Target, DUF5666 domain-containing protein from Prauserella: MGFLGRLFGNKASAQPAGPAGVTRAGAEVIRVEDTHVISGVGVTVTGPLTLPVHVGENLDVSQDGKQRSLRVTGILVDQQQVDSAVPGTKVAMMLSSPQLGTI

Starting minibinder: SLSPKEQEEYNTQLLIFGHNMYQALKKQMRRVKEGLSPKEAYRLLRKKAEELIKKNPKYAELLKIYAEQYLEAFEKFVQ

Computed backbone of the complex, before any changes:
């Protein structure tokens, strides 16, 4: 089973999705409903925002007790790329390390 | 190497592609659970990838590579 297959096949369909906490200074930024990884690129999280977000900011992403600072490289609302979004908005948000996001 | 503006365009197109492919993948996985044949679901997923890639000829070769990740995930789901 490849890395993406584990994220999509088993976890996306089984429902408590793998935990991806996304925070700013300890406060939840998005209630993560889905996560998927594009190998070599980054992770996309989807769900309603609980705090506002902007493209270019760094957020803390946690999984399995480890925390990484990743940069917001894009935000989609209703299939449209936006530079920022407000709480309550359902988004798809791409998060990458600075090195991966500078291809 | 891409300029900052080209990098932003690439990031946007990859985000759009990845989001749409993931939604399509989830849709076909649900349809298989509901009784659609895995072969038909795979065909529809591949067709969606091809449609998205045709809309983005500038990045088509890279998007073909990334599309395979979603198709592989579907194949493993049905095994």
């Amino acid at each position: 089973m490849g890395f993406l297959g584990r994220l999509f096949g088993n976890k996306a369909s089984a429902q408590p999705a793998g935990p991806a906490g996304v925070t700013r200074a300890g406060a939840e930024v998005i209630r993560v409903e889905d996560t998927h990884v594009i190998s070599g690129v980054g992770v996309t999280v989807t769900g309603p925002l609980t705090l506002p977000v902007h493209v270019g900011e760094n957020l803390d992403v946690s999984q399995d007790g480890k925390q990484r600072s990743l940069r917001v490289t894009g935000i989609l609302v209703d299939q449209q790329q936006v530079d920022s979004a407000v709480p309550g908005t359902k988004v798809a948000m791409m998060l990458s390390s600075p090195q991966l996001g500078t291809i | 190497s891409l300029s900052p503006k080209e990098q932003e365009e690439y990031n946007t197109q990859l985000l759009i592609f990845g989001h749409n492919m993931y939604q399509a993948l989830k849709k076909q996985m649900r349809r298989v659970k509901e009784g659609l044949s895995p072969k038909e679901a795979y065909r529809l997923l591949r067709k969606k990838a091809e449609e998205l890639i045709k809309k983005n000829p500038k990045y088509a070769e890279l998007l073909k590579i990334y599309a395979e990740q979603y198709l592989e995930a579907f194949e493993k789901f049905v095994q």

All structures and binding outcomes described here come from prediction rather than experiment.

## Mutant 1

For the binder variant combining Ile16 to Lys and Phe77 to Leu, binding probably deteriorates. Lys16 touches target Leu76, as isoleucine does, while Leu77 gains target Phe3 and Leu7. A charge beside nonpolar Leu76 may be unfavorable, but neither edit is tested alone. The starting design remains the incumbent, the best so far.

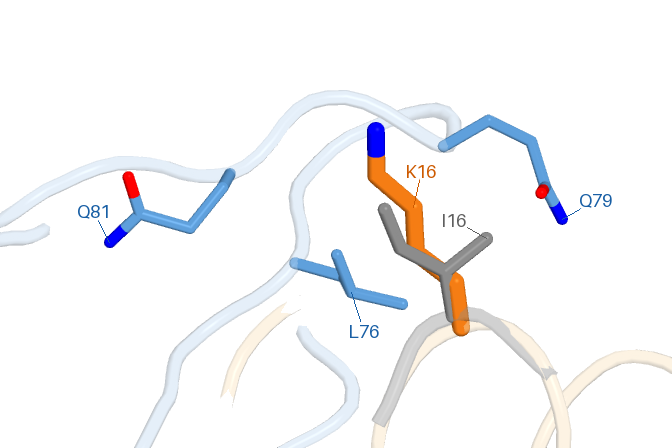
Ile16 to Lys, with the old side chain gray, the new one orange, and target Leu76, Gln79 and Gln81 blue. Only one of the repeated predictions is pictured each time, with dashes for its possible hydrogen bonds; the text counts only contacts that most of the models share.

## Mutant 2

With Leu15 to Phe and Gln79 to Asn, predicted binding improves. In a shifted pose, Phe15 on the first helix keeps leucine's contacts with target Gly74, Ile75, Leu76 and Met94 and adds Thr44 and Met93. Binder position 79 makes no lasting contact either way, so the ring's wider reach is the likelier cause. This mutant becomes the incumbent.

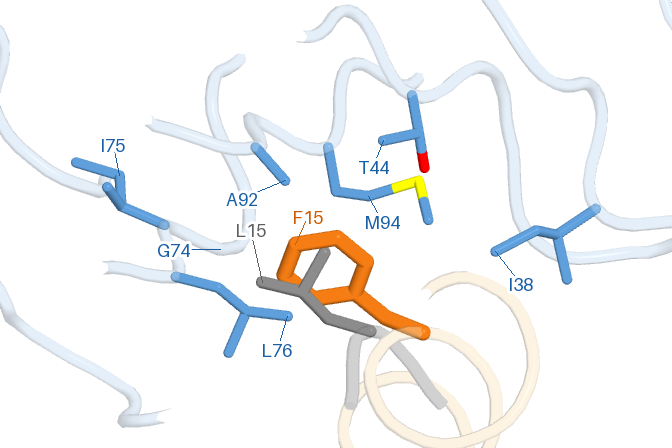
Leu15 to Phe, with target Thr44, Leu76 and Met94.

## Mutant 3

When introduced together, Leu14 to Met, Phe15 to Tyr and Lys76 to Ile are predicted to impair binding severely. In the incumbent, Leu14 meets target Val41 and Phe15 occupies a largely nonpolar patch. Burying a hydroxyl there could be costly, but the mutant cannot be placed reliably on the target, leaving the cause unresolved.

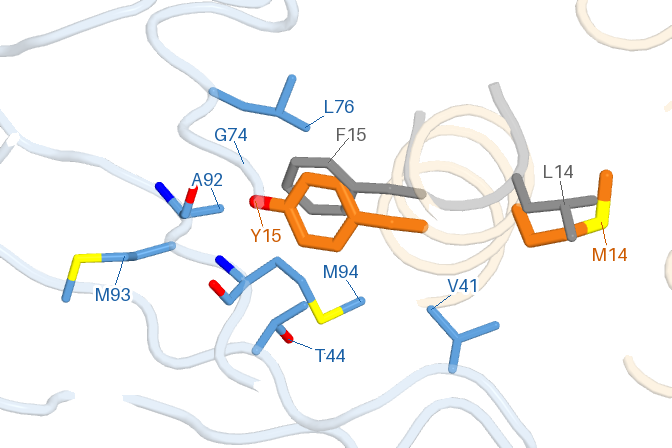
Phe15 to Tyr and Leu14 to Met, with target Val41, Leu76 and Met94.

## Mutant 4

The modeled complex suggests that Tyr22 to Ile, Tyr66 to Gln and Phe77 to Tyr loosen binding versus the incumbent. The pose moves, and Ile22 retains target Leu4 but loses Phe8, His36 and a hydrogen bond to Asp34. Gln66 forfeits a hydrogen bond to the target's Ser39 backbone, and Tyr77 trades target Phe3 for Leu7. Removing two interfacial rings plausibly explains the decline.

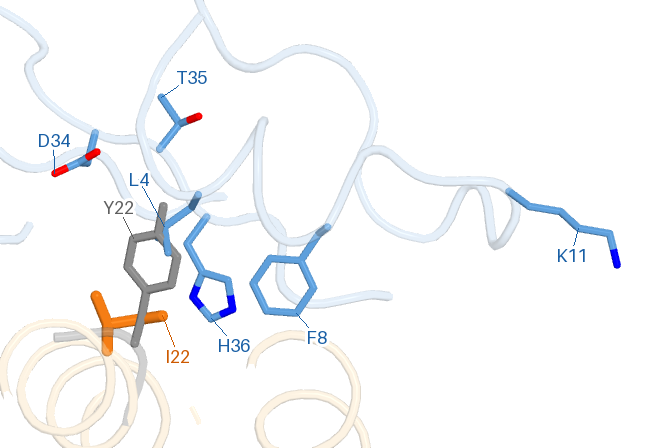
Tyr22 to Ile, with target Leu4, Phe8, Asp34 and His36.

## Mutant 5

In terms of binding, Gln7 to Pro and Gly18 to Pro presumably make the binder far inferior to the incumbent. Pro18 presses on target Ile38, which glycine only grazes, while position 7 stays unengaged. The pose changes, and binder Tyr22 loses target Asp34. Both prolines likely distort the first helix, since proline cannot donate a backbone hydrogen bond.

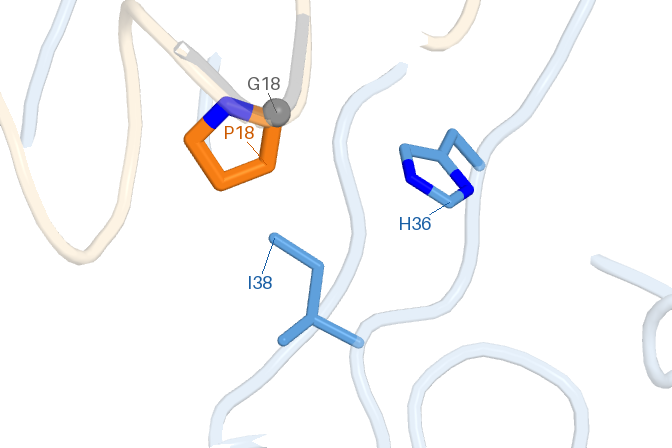
Gly18 to Pro, with target His36 and Ile38 and the old binder overlaid on the new pose.

## Mutant 6

For the variant carrying Phe15 to Val and Leu25 to Phe, predicted binding deteriorates. As the binder shifts, Val15 keeps only target Met94 among the ring's partners and picks up Val41 and Gly42. Phe25 retains target Phe8 but loses Leu4. Valine, short and less suited to helices, may fill this site poorly.

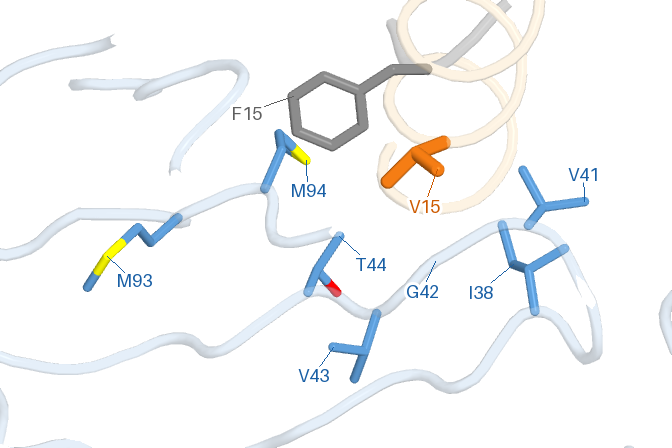
Phe15 to Val, with target Val41, Gly42 and Met94.

## Mutant 7

Binding with Leu14 to Ile and Glu68 to Lys is expected to improve. Ile14 meets target Val41 as leucine does, and binder Tyr66 gains target Ile38. Position 68 has no persistent partner before or after. Subtle repacking or the charge reversal could contribute, but the contacts do not settle which. Both edits enter the incumbent.

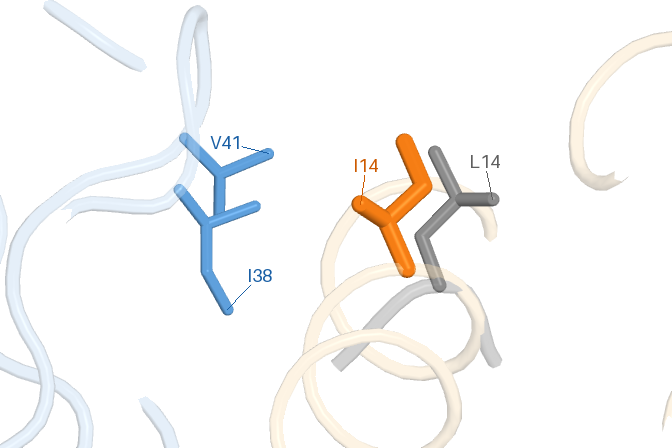
Leu14 to Ile, with target Ile38 and Val41.

## Mutant 8

When introduced into this binder, Lys5 to Glu and Lys76 to Ala have little effect on predicted binding. Position 5 stays outside the interface, and Ala76 gains a contact with target Leu7 that is perhaps too small to matter. The incumbent stands.

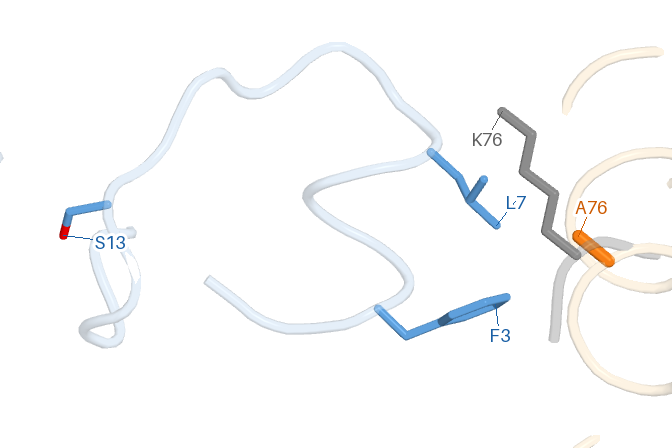
Lys76 to Ala, with target Phe3 and Leu7.

## Mutant 9

The modeled complex suggests that Tyr22 to Phe and Lys33 to Tyr loosen binding. Phe22 still rests against target Asp34 and His36 but loses hydrogen bonds to Asp34 and the Thr35 backbone. Because binder position 33 is unengaged in both forms, the missing hydroxyl is the likelier cause in this pose.

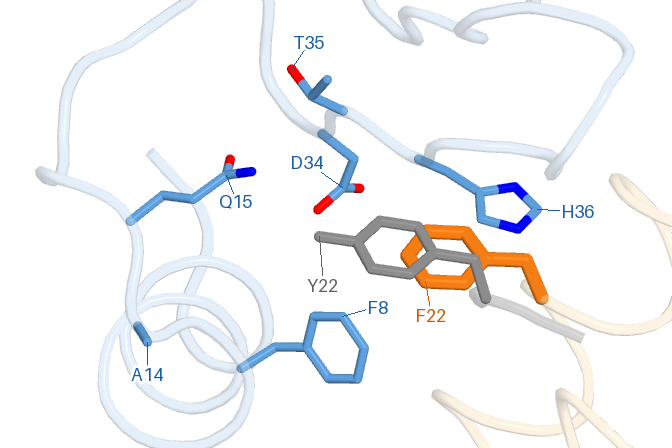
Tyr22 to Phe, with target Asp34, Thr35 and His36.

## Mutant 10

In terms of predicted binding, Phe15 to Leu, Asn20 to Phe and Lys76 to Ala make the binder superior to the incumbent. The pose shifts, and the restored Leu15 now lies against target Ile38, Val41, Gly42, Val43 and Met94. Phe20 covers target Leu76 and Gln79, whereas asparagine only brushes the latter. Ala76 grazes target Phe3.

Binder Glu8 also gains a salt bridge to target Arg71, although binder Tyr22 loses its hydrogen bond to target Asp34. The new ring may take over the coverage of target Leu76 from binder position 15, but its contribution is not isolated. All three edits are carried forward.

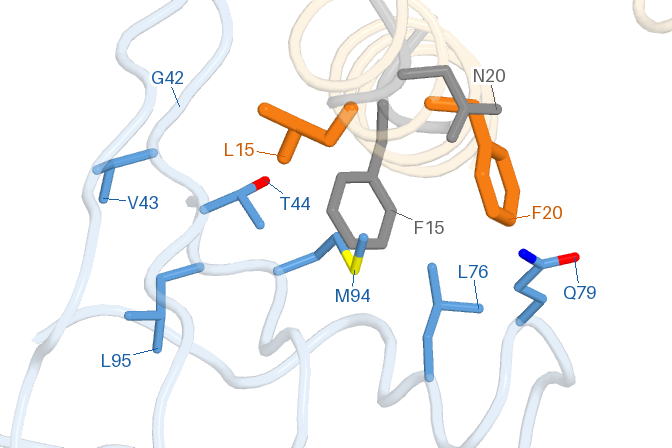
Phe15 to Leu and Asn20 to Phe, with target Gly42, Leu76, Gln79 and Met94.

## Mutant 11

For the Met29 to Arg and Ala73 to Val variant, binding probably persists unchanged. Val73 settles against target Leu4 and Phe8, a region alanine merely skims, while position 29 remains free. The added nonpolar contact brings no evident benefit, and neither edit is kept.

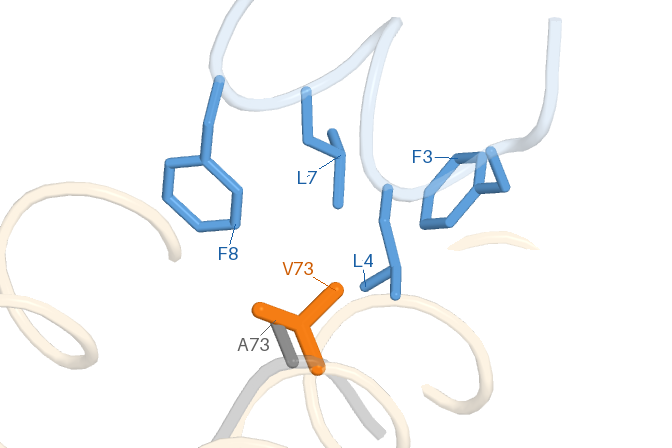
Ala73 to Val, with target Leu4 and Phe8.

## Mutant 12

With Gly18 to Val and His19 to Tyr, computed binding worsens sharply. Val18 engages target Ile38, and Tyr19 adds target Thr46 to histidine's partners Thr44, Leu76, Ala92 and Met94. However, binder Ile14 and Tyr66 lose target Ile38, and binder Tyr70 loses its hydrogen bond to target His36. The added bulk seems to displace neighboring contacts.

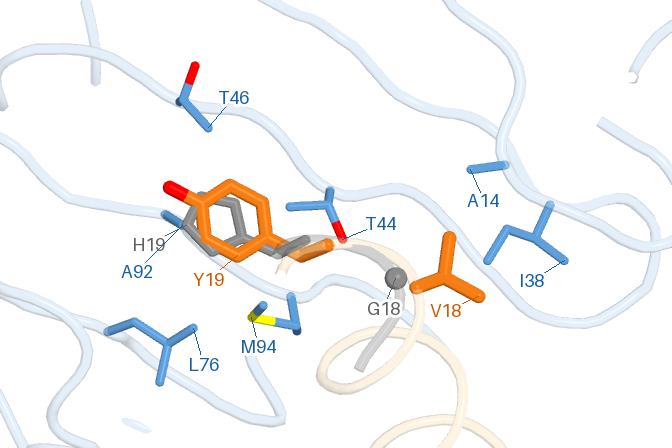
His19 to Tyr and Gly18 to Val, with target Ile38, Thr44 and Thr46.

## Mutant 13

When introduced together, Gln7 to Arg and Leu15 to Tyr are expected to impair binding greatly. Arg7 only brushes target Leu100. Tyr15 hydrogen-bonds to the target backbone at Val41 and Leu95 but gives up Ile38 and Val43, and binder Asn11 loses its hydrogen bond to target Ser96. The new polar bonds apparently fail to repay the disrupted packing.

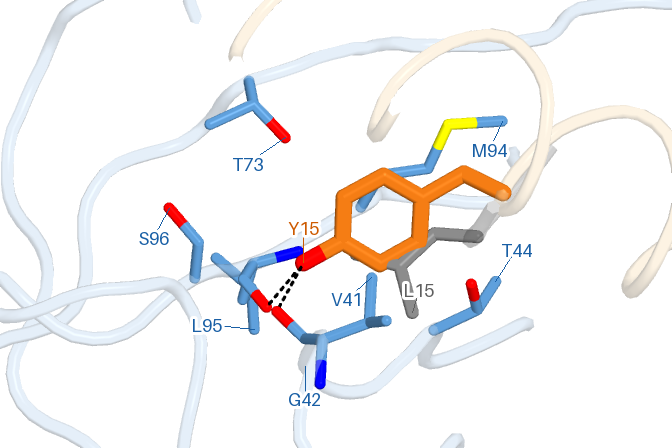
Leu15 to Tyr, with target Val41, Leu95 and Ser96.

## Mutant 14

The modeled complex suggests that Tyr22 to Met and Lys26 to Asn do not appreciably change binding. Met22 keeps target His36 but loses Leu4, and Asn26 gives up the salt bridge to target Asp34. Both interactions appear dispensable in the current pose. The incumbent is retained.

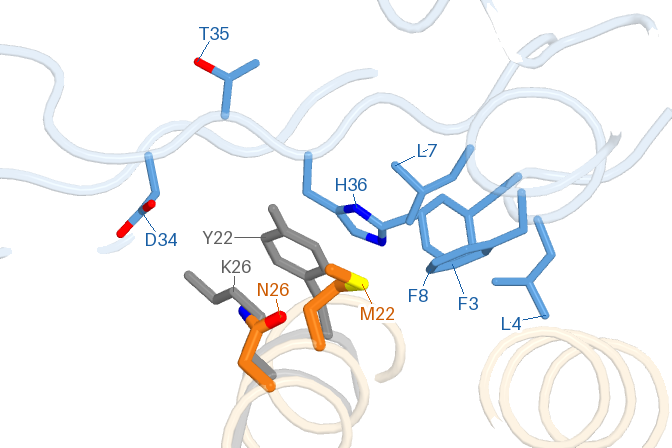
Tyr22 to Met and Lys26 to Asn, with target Leu4, Asp34 and His36.

## Mutant 15

In terms of binding, Gln7 to Glu and Lys26 to Arg presumably leave the binder on par with the incumbent. Position 7 still lacks a stable partner, and Arg26 preserves both the positive charge and the salt bridge to target Asp34. Neither edit is adopted.

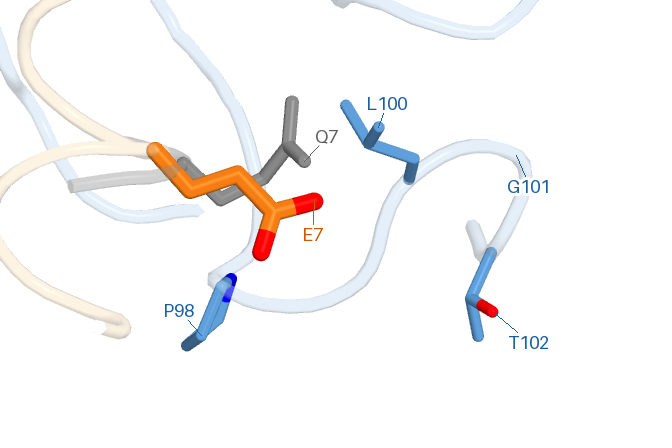
Gln7 to Glu, with target Pro98 and Leu100.

## Mutant 16

For the variant combining Gln7 to Glu, Ile16 to Phe and Lys26 to Arg, binding probably stays about the same. Phe16 adds target Gly74 and Leu76 to isoleucine's partners Gln81 and Met94. Comparison with mutant 15 isolates this ring, which appears tolerated without being useful. The incumbent stays.

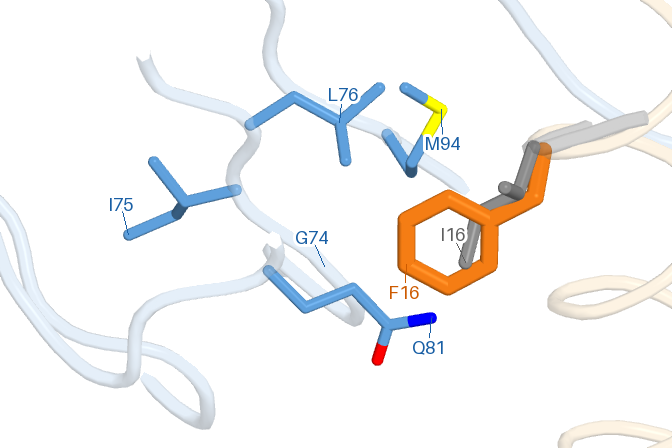
Ile16 to Phe, with target Gly74, Leu76, Gln81 and Met94.

## Mutant 17

Binding with Phe20 to Tyr and Tyr22 to His is predicted to hold. Tyr20 keeps target Leu76 and Gln79 and adds a hydrogen bond to the latter's backbone. His22 retains target His36, loses Leu4 and hydrogen-bonds to Asp34. These bonds may merely replace ones made with water, and neither edit is kept.

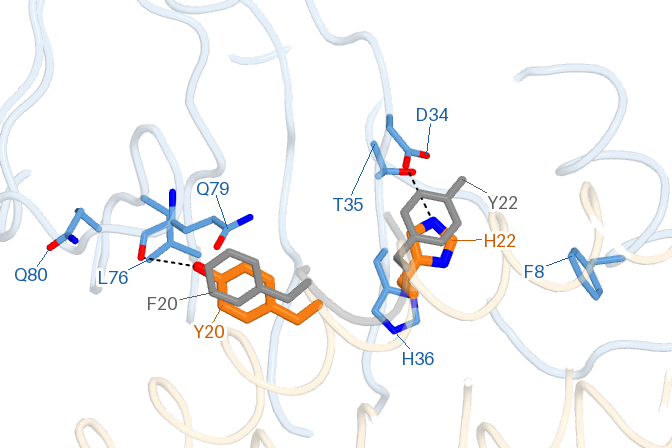
Tyr22 to His and Phe20 to Tyr, with target Asp34, His36, Leu76 and Gln79.

## Final design

The best design overall is mutant 10: SLSPKEQEEYNTQILIFGHFMYQALKKQMRRVKEGLSPKEAYRLLRKKAEELIKKNPKYAELLKIYAKQYLEAFEAFVN

It is predicted to bind far better than the starting design, through a confidently modeled interface. It carries Leu14 to Ile, Asn20 to Phe, Glu68 to Lys, Lys76 to Ala and Gln79 to Asn, with position 15 back at leucine.

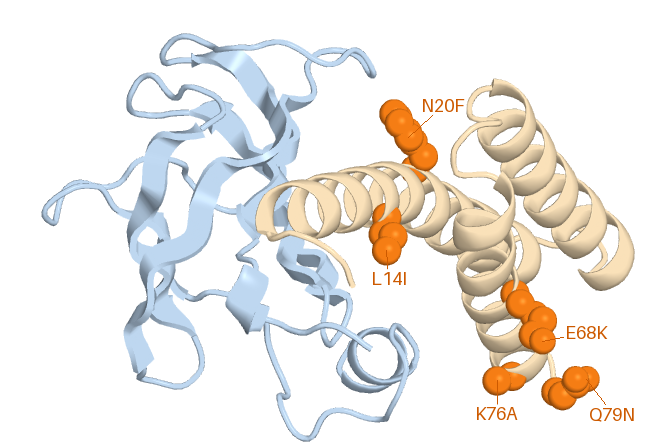
The final complex, with the target pale blue, the binder pale orange and side chains differing from the start as orange spheres.

The predictions favor a binder whose first helix presents a largely nonpolar face. Aliphatic Ile14 and Leu15 cover target Ile38 and Val41, hydrophobic position 16 and His19 meet target Met94, and an aromatic ring at 20 covers target Leu76 and Gln79. Polar contacts flank this core, pairing binder Glu8, Asn11 and Thr12 with target Arg71, Ser96 and Thr73, respectively. From the binder's third helix, Tyr66 contacts target Ile38 and Tyr70 hydrogen-bonds to target His36.

Some preferences appear to depend on pose. Phenylalanine at binder position 15 and the Tyr22 hydroxyl seem useful in the earlier arrangement, whereas the final one uses Leu15 and tolerates several residues at 22 and 26. Although the evidence comes from combined edits, the predictions argue against tyrosine or valine at 15, lysine at 16, added bulk at 18 and 19, and proline at 7 and 18 within the binding helix.